Biochemist: The target is an HTH luxR-type domain-containing protein from Anaerolineae.

Target sequence: MSNSKTDTKIQMKLHLTPRQRQCLHLTARGLTAKATALHLGISERMVRMHLEGARLRLTAGSTAQAIYLATKMGII

Starting nanobody, numbered sequentially: QVQLVESGGGLVQAGGSLRLSCAASGSISNILVMGWYRQAPGKQRELVAAIVGGSDLLYADSVKGRFTISRDNAKNTVYLQMNSLKPGDTAVYYCNLTLRRGGEIYAYWGQGTQVTVSS

Here is the predicted structure of the unmutated complex.
Amino acid sequence: MSNSKTDTKIQMKLHLTPRQRQCLHLTARGLTAKATALHLGISERMVRMHLEGARLRLTAGSTAQAIYLATKMGII
Amino acid sequence: QVQLVESGGGLVQAGGSLRLSCAASGSISNILVMGWYRQAPGKQRELVAAIVGGSDLLYADSVKGRFTISRDNAKNTVYLQMNSLKPGDTAVYYCNLTLRRGGEIYAYWGQGTQVTVSS
Repeated sequence: MSNSKTDTKIQMKLHLTPRQRQCLHLTARGLTAKATALHLGISERMVRMHLEGARLRLTAGSTAQAIYLATKMGII
Repeated sequence: QVQLVESGGGLVQAGGSLRLSCAASGSISNILVMGWYRQAPGKQRELVAAIVGGSDLLYADSVKGRFTISRDNAKNTVYLQMNSLKPGDTAVYYCNLTLRRGGEIYAYWGQGTQVTVSS
């Protein structure tokens, strides 16, 4: 969440949770949400939740954009 | 510490143009992304245009062909030329700089500049 000290958002450490990183990585490798869910042993809804979280952390408008940015930043 | 200062926003009629500037100062090295995001009331902040990895250009589909991002490396300044503006472009525009420091990745944001496009 934003820094509330002056309502000014100056600096944010950018990282993904382990699950967010796993889901984004497998999606980047071409797995569907269903296939990712099977691989990780979690529900498809949970995979979509983690992908949305990763997208929001990266301020990305799509999963494809999130994958691109994360790759260029070396996060995945 | 990095500081980002946006300028160039304002009120403009539909079909008009604006040029936004973002001057970056402070300890700037290892830049991964420089770009512009925008946020309209009640909406999530979205990427508008970015320079990634020093030369790759990324644009939101809604602005392709109308907006151009560019950079003056000597001044650590990024620009957004906005042509053929539409009322739907009305938002606060934020400059973003993402860099690597000490093995971590940090995102820095400016205070924002208001762009209002009247019909």

Structural biologist: Every structure and outcome here is computed, not measured.

Biochemist: The first candidate combines V33A and Y108Q. The binder's Val33 grazes target Leu69 and Met73, while Tyr108 packs against and hydrogen-bonds to target Gln11. Keep it or drop it?

Structural biologist: Drop it; predicted binding suffers. Ala33 grazes only Met73, and Gln108 keeps the packing without the hydrogen bond. Either substitution could be responsible.

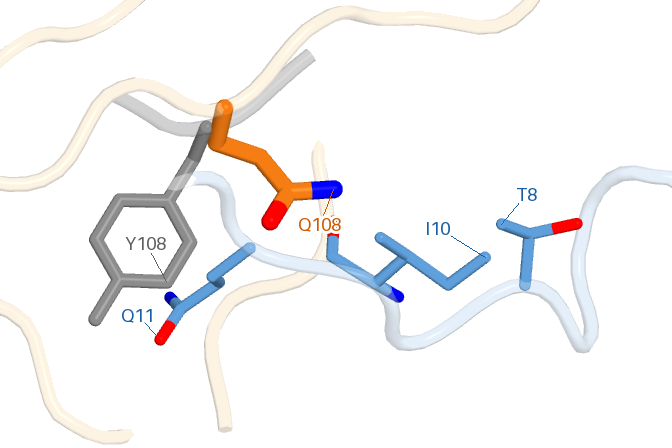
Y108Q beside target Thr8, Ile10 and Gln11, with the old side chain gray, the new one orange and the target blue. In every panel, a dashed line is a polar contact in that particular model; some don't hold up in repeat predictions, and the text doesn't count them.

Biochemist: Leu32 rests on target Met73, and Tyr106 on target Gln11 and Lys13. Are L32R and Y106N likely to make the binder stickier?

Structural biologist: No, likely far less sticky. No reliable binding arrangement emerges. Swapping two packing side chains for polar ones may remove too much hydrophobic contact.

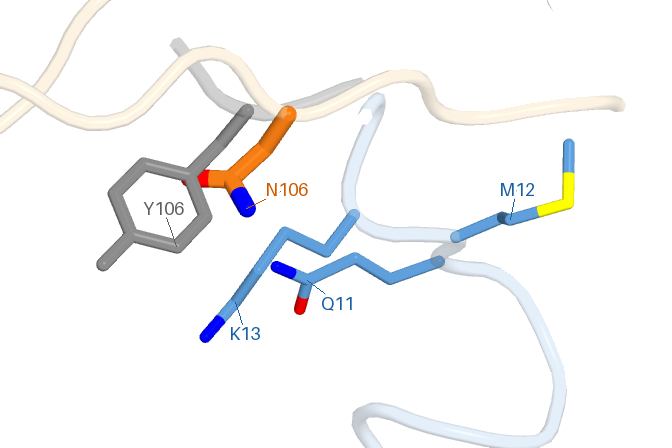
Y106N near target Gln11, Met12 and Lys13.

Biochemist: Val52 sits against target Tyr68 and Lys72, and Tyr108 against target Gln11. True or false: V52I with Y108K strengthens binding.

Structural biologist: False; predicted binding gets much weaker, and the binder's placement is uncertain. Lysine may be unwelcome near the target's Lys9 and Lys13, but this pair cannot establish that.

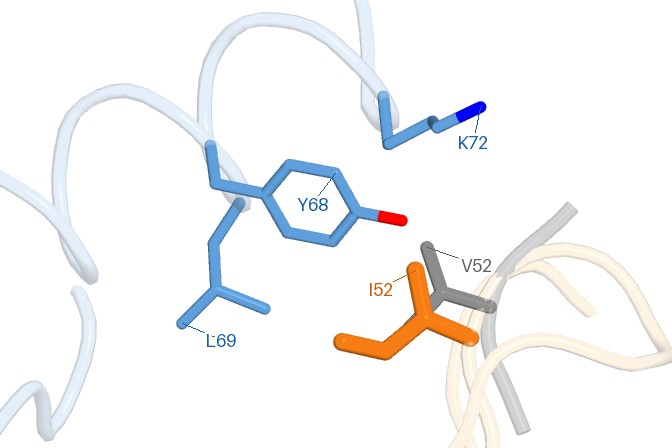
V52I near target Tyr68, Leu69 and Lys72.

Biochemist: Next come R101Q, A107Q and Y108T. Arg101 has no stable contact, Ala107 pairs backbone to backbone with target Met12, and Tyr108 engages target Gln11. Is binding diminished?

Structural biologist: No; the prediction is enhanced binding, so this becomes the current lead. Gln107 keeps the backbone bond and reaches target Leu14. Gln101 brushes Gln11, and Thr108 only skims target Ile10 and Gln11. The added packing may help, though no substitution is isolated. Tyr108 appears dispensable in this combination.

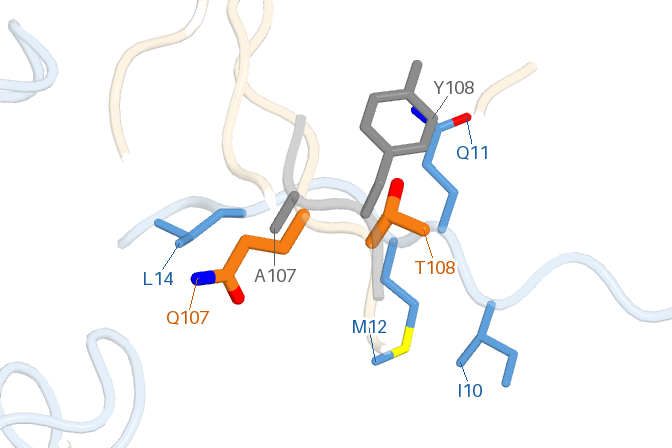
A107Q and Y108T with target Ile10, Gln11, Met12 and Leu14.

Biochemist: Ile105 in CDR3 makes a backbone hydrogen bond with target Leu14 and packs against target Leu14, Met73 and Ile75. Does I105M improve binding, or is it a liability?

Structural biologist: It's a large predicted liability. Methionine keeps the backbone bond and touches Met73 and Ile75, but no longer Leu14. Branched isoleucine probably fits this hydrophobic patch better than a flexible chain does.

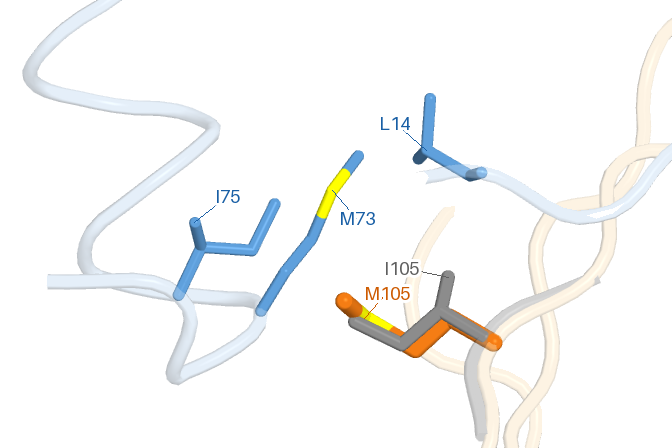
I105M among target Leu14, Met73 and Ile75.

Biochemist: The binder's Gly53 has no lasting contact, and Gln101 brushes target Gln11. Are G53N and Q101R expected to increase affinity?

Structural biologist: No; little change is expected, and the current lead stays. Asn53 meets target Lys72, while the restored Arg101 still just brushes Gln11. Unless the effects cancel, neither matters much.

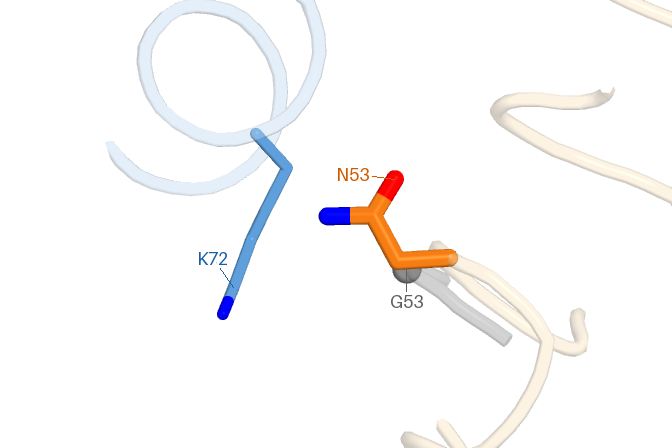
G53N beside target Lys72.

Biochemist: Asp56 hydrogen-bonds to target Tyr68 and forms a salt bridge with target Lys72. Arg100 bonds to the backbone of target Met73, and Ile105 occupies the hydrophobic patch. Would you keep D56F, R100I and I105L together?

Structural biologist: Drop them; predicted binding suffers badly, with no dependable docking. Phenylalanine and isoleucine cannot supply those polar side-chain bonds, and leucine branches differently at 105. Any of these might contribute.

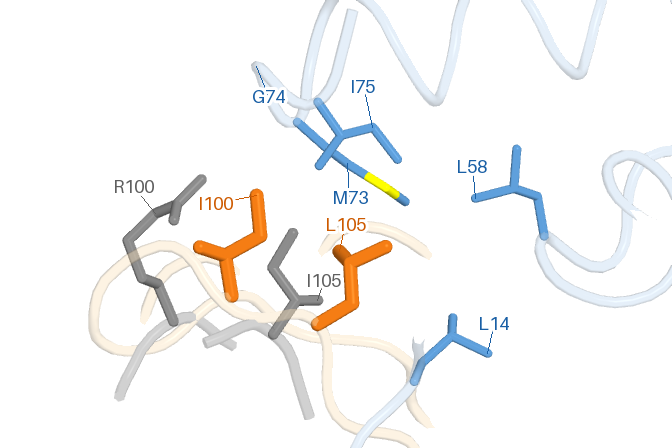
I105L and R100I near target Leu14, Leu58, Met73, Gly74 and Ile75.

Biochemist: Thr98 in CDR3 lies against target Met73. Is T98R likely to make the binder stickier?

Structural biologist: Yes, likely stickier, and it joins the current lead. Arg98 packs against target Leu14 and Met73 and hydrogen-bonds to the backbone of target Leu58. Its long stem seems to suit the nonpolar surface while its tip finds a polar partner. Val33 also gains packing on Met73, and Tyr106 on target Met12.

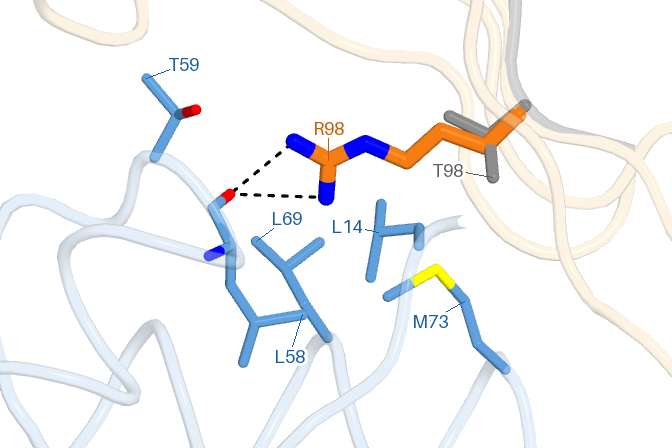
T98R with target Leu14, Leu58, Thr59, Leu69 and Met73.

Biochemist: Given those contacts at Arg98, true or false: R98K strengthens binding.

Structural biologist: False; modelled binding gets weaker. Lysine retains the charge and the packing on target Leu14 and Met73, but misses the backbone of target Leu58. That suggests the reach and bonding geometry of arginine's guanidinium group matter.

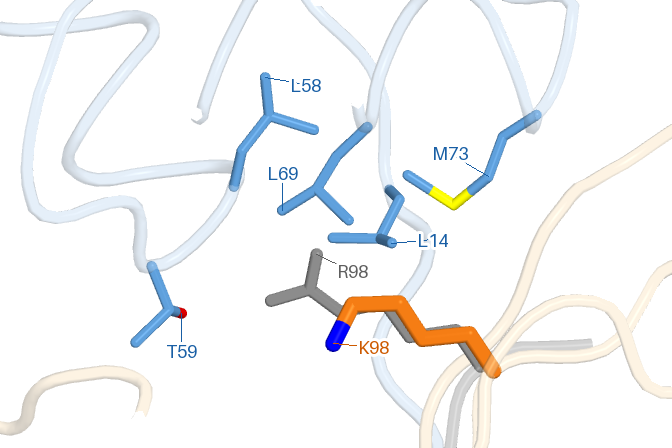
R98K with target Leu14, Leu58, Thr59, Leu69 and Met73.

Biochemist: Glu104 packs against target Lys13 and forms a salt bridge with it. Is binding diminished by E104Y?

Structural biologist: No, it is predicted to be undiminished, though no better, so Glu104 stays. Tyrosine keeps the packing, and the binder's Gln1 now touches target Gln11. The salt bridge seems expendable, perhaps because water competes for it.

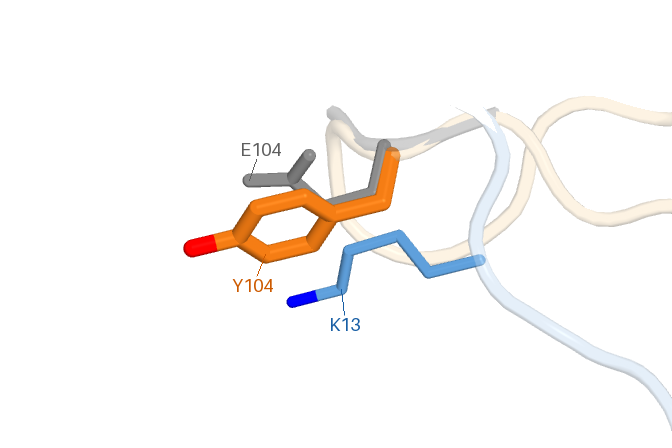
E104Y beside target Lys13.

Biochemist: Arg98 touches target Leu14, Leu58 and Met73; Gln107 bonds to target Met12 and rests on Leu14. Does R98I with Q107N improve binding, or is it a liability?

Structural biologist: It's a major liability in the predictions. Ile98 reaches only Met73, and Tyr106 loses its Met12 packing. Asn107 preserves glutamine's contacts, so I suspect position 98. New contacts from Ile105 to Leu14 and Thr108 to target Gln11 don't compensate.

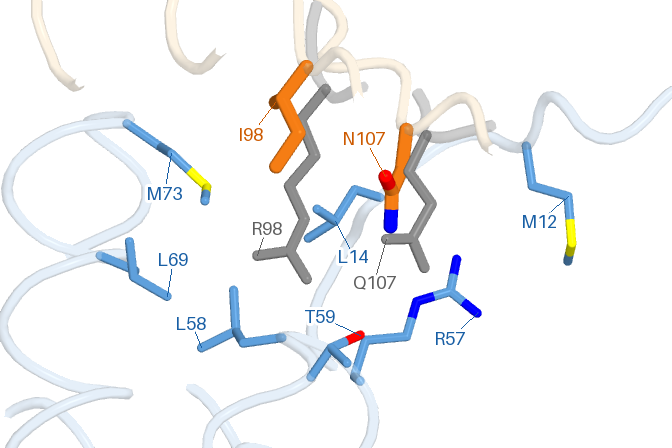
Q107N and R98I near target Met12, Leu14, Leu58 and Met73.

Biochemist: The binder's own Leu58 rests on target Tyr68, Arg98 bonds to the target's Leu58, and Leu99 grazes target Gln11. Are L58I, R98H and L99F expected to increase affinity?

Structural biologist: No; a large decrease is expected. Ile58 still meets Tyr68, Phe99 packs on Gln11, and Val2 and Tyr37 gain hydrogen bonds. However, His98 lacks the bond to the target backbone, and Gln107 slips off target Leu14. Losing arginine is again a plausible cause.

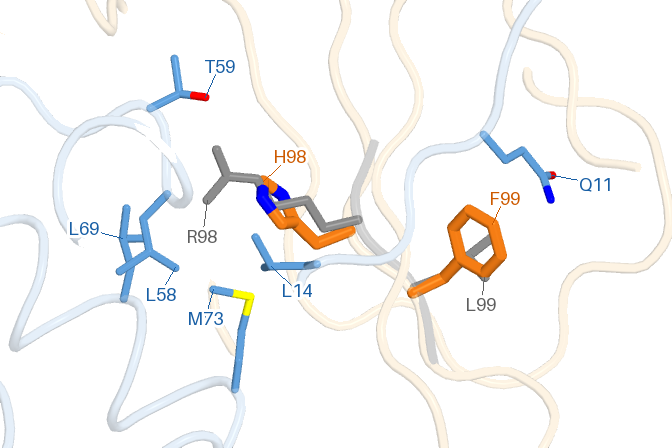
R98H and L99F near target Gln11, Leu14, Leu58 and Met73.

Biochemist: Now D56E, R98L and Q107Y. Asp56 holds target Tyr68 and Lys72, Arg98 spans target Leu14, Leu58 and Met73, and Gln107 meets target Met12 and Leu14. Keep or drop?

Structural biologist: Drop it; computed binding suffers greatly, and no trustworthy arrangement appears. Leucine cannot make arginine's hydrogen bond, and the larger residues at 56 and 107 may also fit poorly.

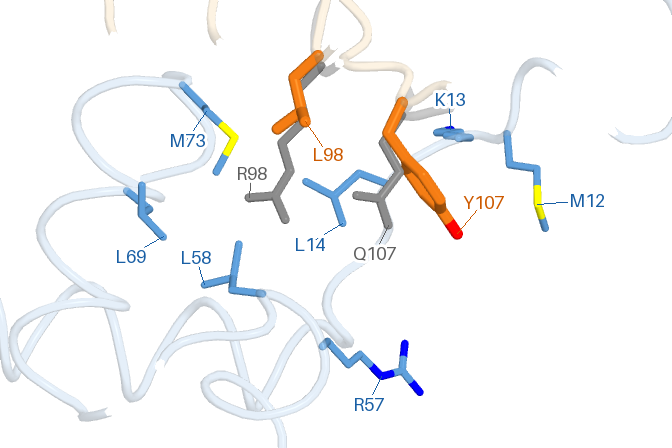
Q107Y and R98L near target Met12, Leu14, Leu58 and Met73.

Biochemist: The binder's Leu58, in CDR2, packs against target Tyr68. Is L58E likely to make it stickier?

Structural biologist: No, likely unchanged, so leucine stays. Glutamate still lies against the ring, presumably through its methylene groups, although Asp56 loses its hydrogen bond to Tyr68. Neither that bond nor a fully nonpolar residue here looks essential.

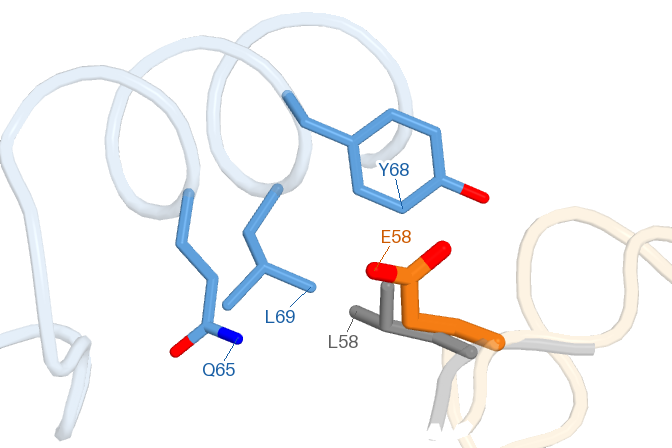
L58E near target Gln65, Tyr68 and Leu69.

Biochemist: Val52 contacts target Tyr68 and Lys72. True or false: V52I alone strengthens binding.

Structural biologist: False; predicted binding is essentially unchanged, and it isn't carried forward. Isoleucine touches the same two residues. This points toward Y108K as the trouble in the earlier pairing, although the background has since changed.

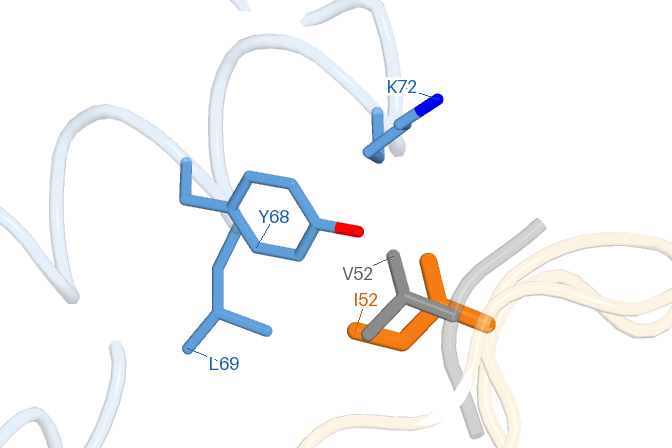
V52I with target Tyr68, Leu69 and Lys72.

Biochemist: Take V52I together with R100W, where Arg100 hydrogen-bonds to the backbone of target Met73. Is binding diminished?

Structural biologist: Yes, greatly diminished in the prediction. The binder docks differently, with Ile52 on target Gly53 and Trp100 on target Glu44, Arg45 and Arg48. Since V52I alone is neutral, R100W is the likely cause, perhaps through added bulk or the loss of an anchoring bond.

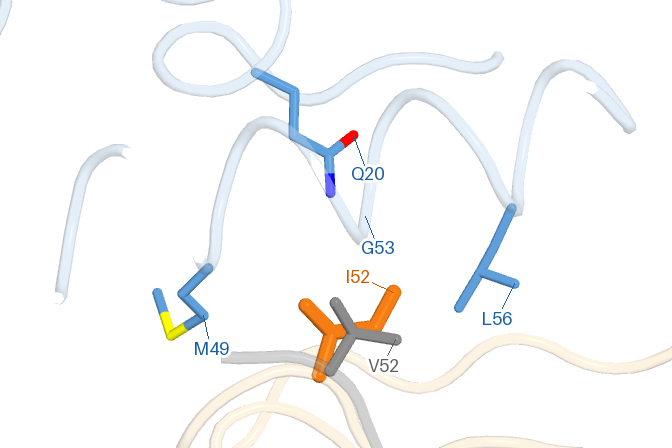
V52I, with the old binder laid onto the new pose, near target Gln20, Met49, Gly53 and Leu56.

Biochemist: Gln107 pairs with the backbone of target Met12 and packs against target Leu14. Does Q107L improve binding, or is it a liability?

Structural biologist: It's a predicted liability. Leucine keeps both contacts and adds packing on Met12, while Ile105 gains Leu14. But Arg98 loses Leu14, and Tyr106 loses Met12. The branched side chain may unsettle its neighbors, though the contacts don't fully explain the result.

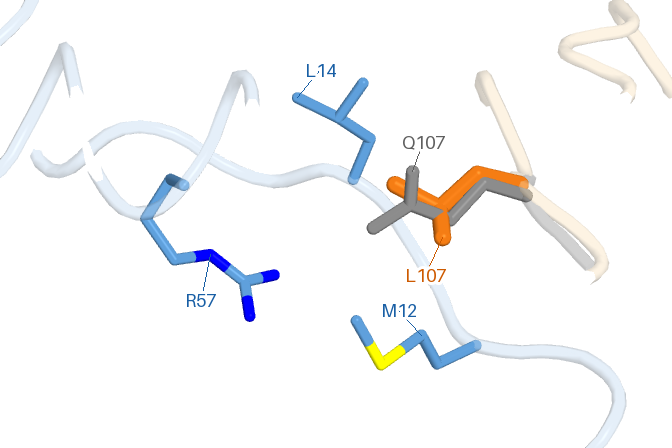
Q107L near target Met12, Leu14 and Arg57.

Biochemist: Val52 touches target Tyr68 and Lys72, while Leu57 has no persistent contact. Are V52A and L57I expected to increase affinity?

Structural biologist: Yes, an increase is expected, making this the current lead. Ala52 touches only Lys72, and Ile57 grazes Tyr68. Ala50 now packs on Tyr68, while Asp56 bonds to it through the backbone instead of the side chain and packs against Lys72. Val33 loses its packing on target Met73. A smaller residue at 52 may let CDR2 settle closer, but the two substitutions share the credit.

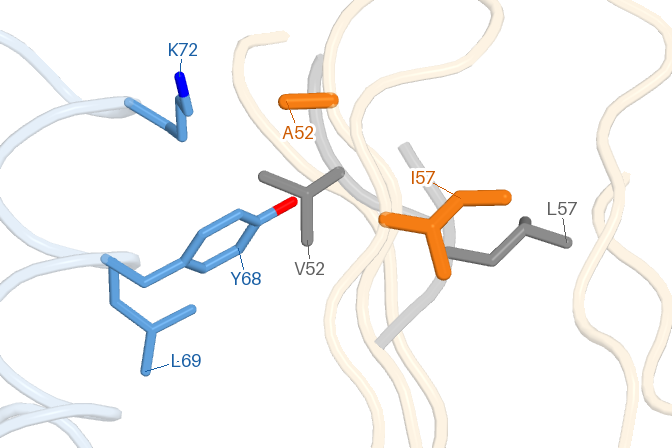
V52A and L57I near target Tyr68, Leu69 and Lys72.

Biochemist: Which design is best overall?

Structural biologist: That last one, carrying V52A, L57I, T98R, R101Q, A107Q and Y108T. Its interface is confidently modelled, and its predicted binding is far better than the starting nanobody's.

Final sequence: QVQLVESGGGLVQAGGSLRLSCAASGSISNILVMGWYRQAPGKQRELVAAIAGGSDILYADSVKGRFTISRDNAKNTVYLQMNSLKPGDTAVYYCNLRLRQGGEIYQTWGQGTQVTVSS

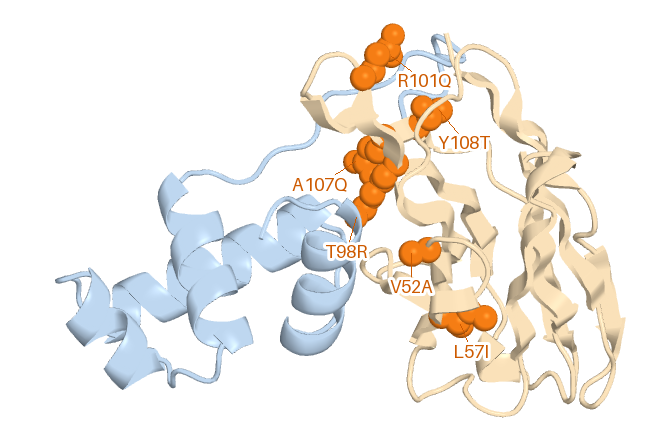
The whole final complex, with the target pale blue, the binder pale orange and side chains that differ from the start as orange spheres.

Biochemist: So what does this target want from a binder?

Structural biologist: The predictions favor a CDR3 that pairs its backbone with target Met12 and Leu14, using isoleucine at 105 against target Met73 and Ile75, and glutamine at 107 against Leu14. They favor arginines at 98 and 100, bonding to the backbones of target Leu58 and Met73 respectively. Leu32 and Tyr106 supply packing that is probably worth keeping.

In CDR2, they favor Ala52 together with Ile57 around target Tyr68 and Lys72, with Asp56 retaining its salt bridge. Binder positions 53, 58, 101 and 104 appear more forgiving. The substitutions to avoid are lysine, histidine or aliphatic residues at 98, hydrophobic replacements at 100, methionine at 105 and leucine at 107, though several of these appear only in combinations.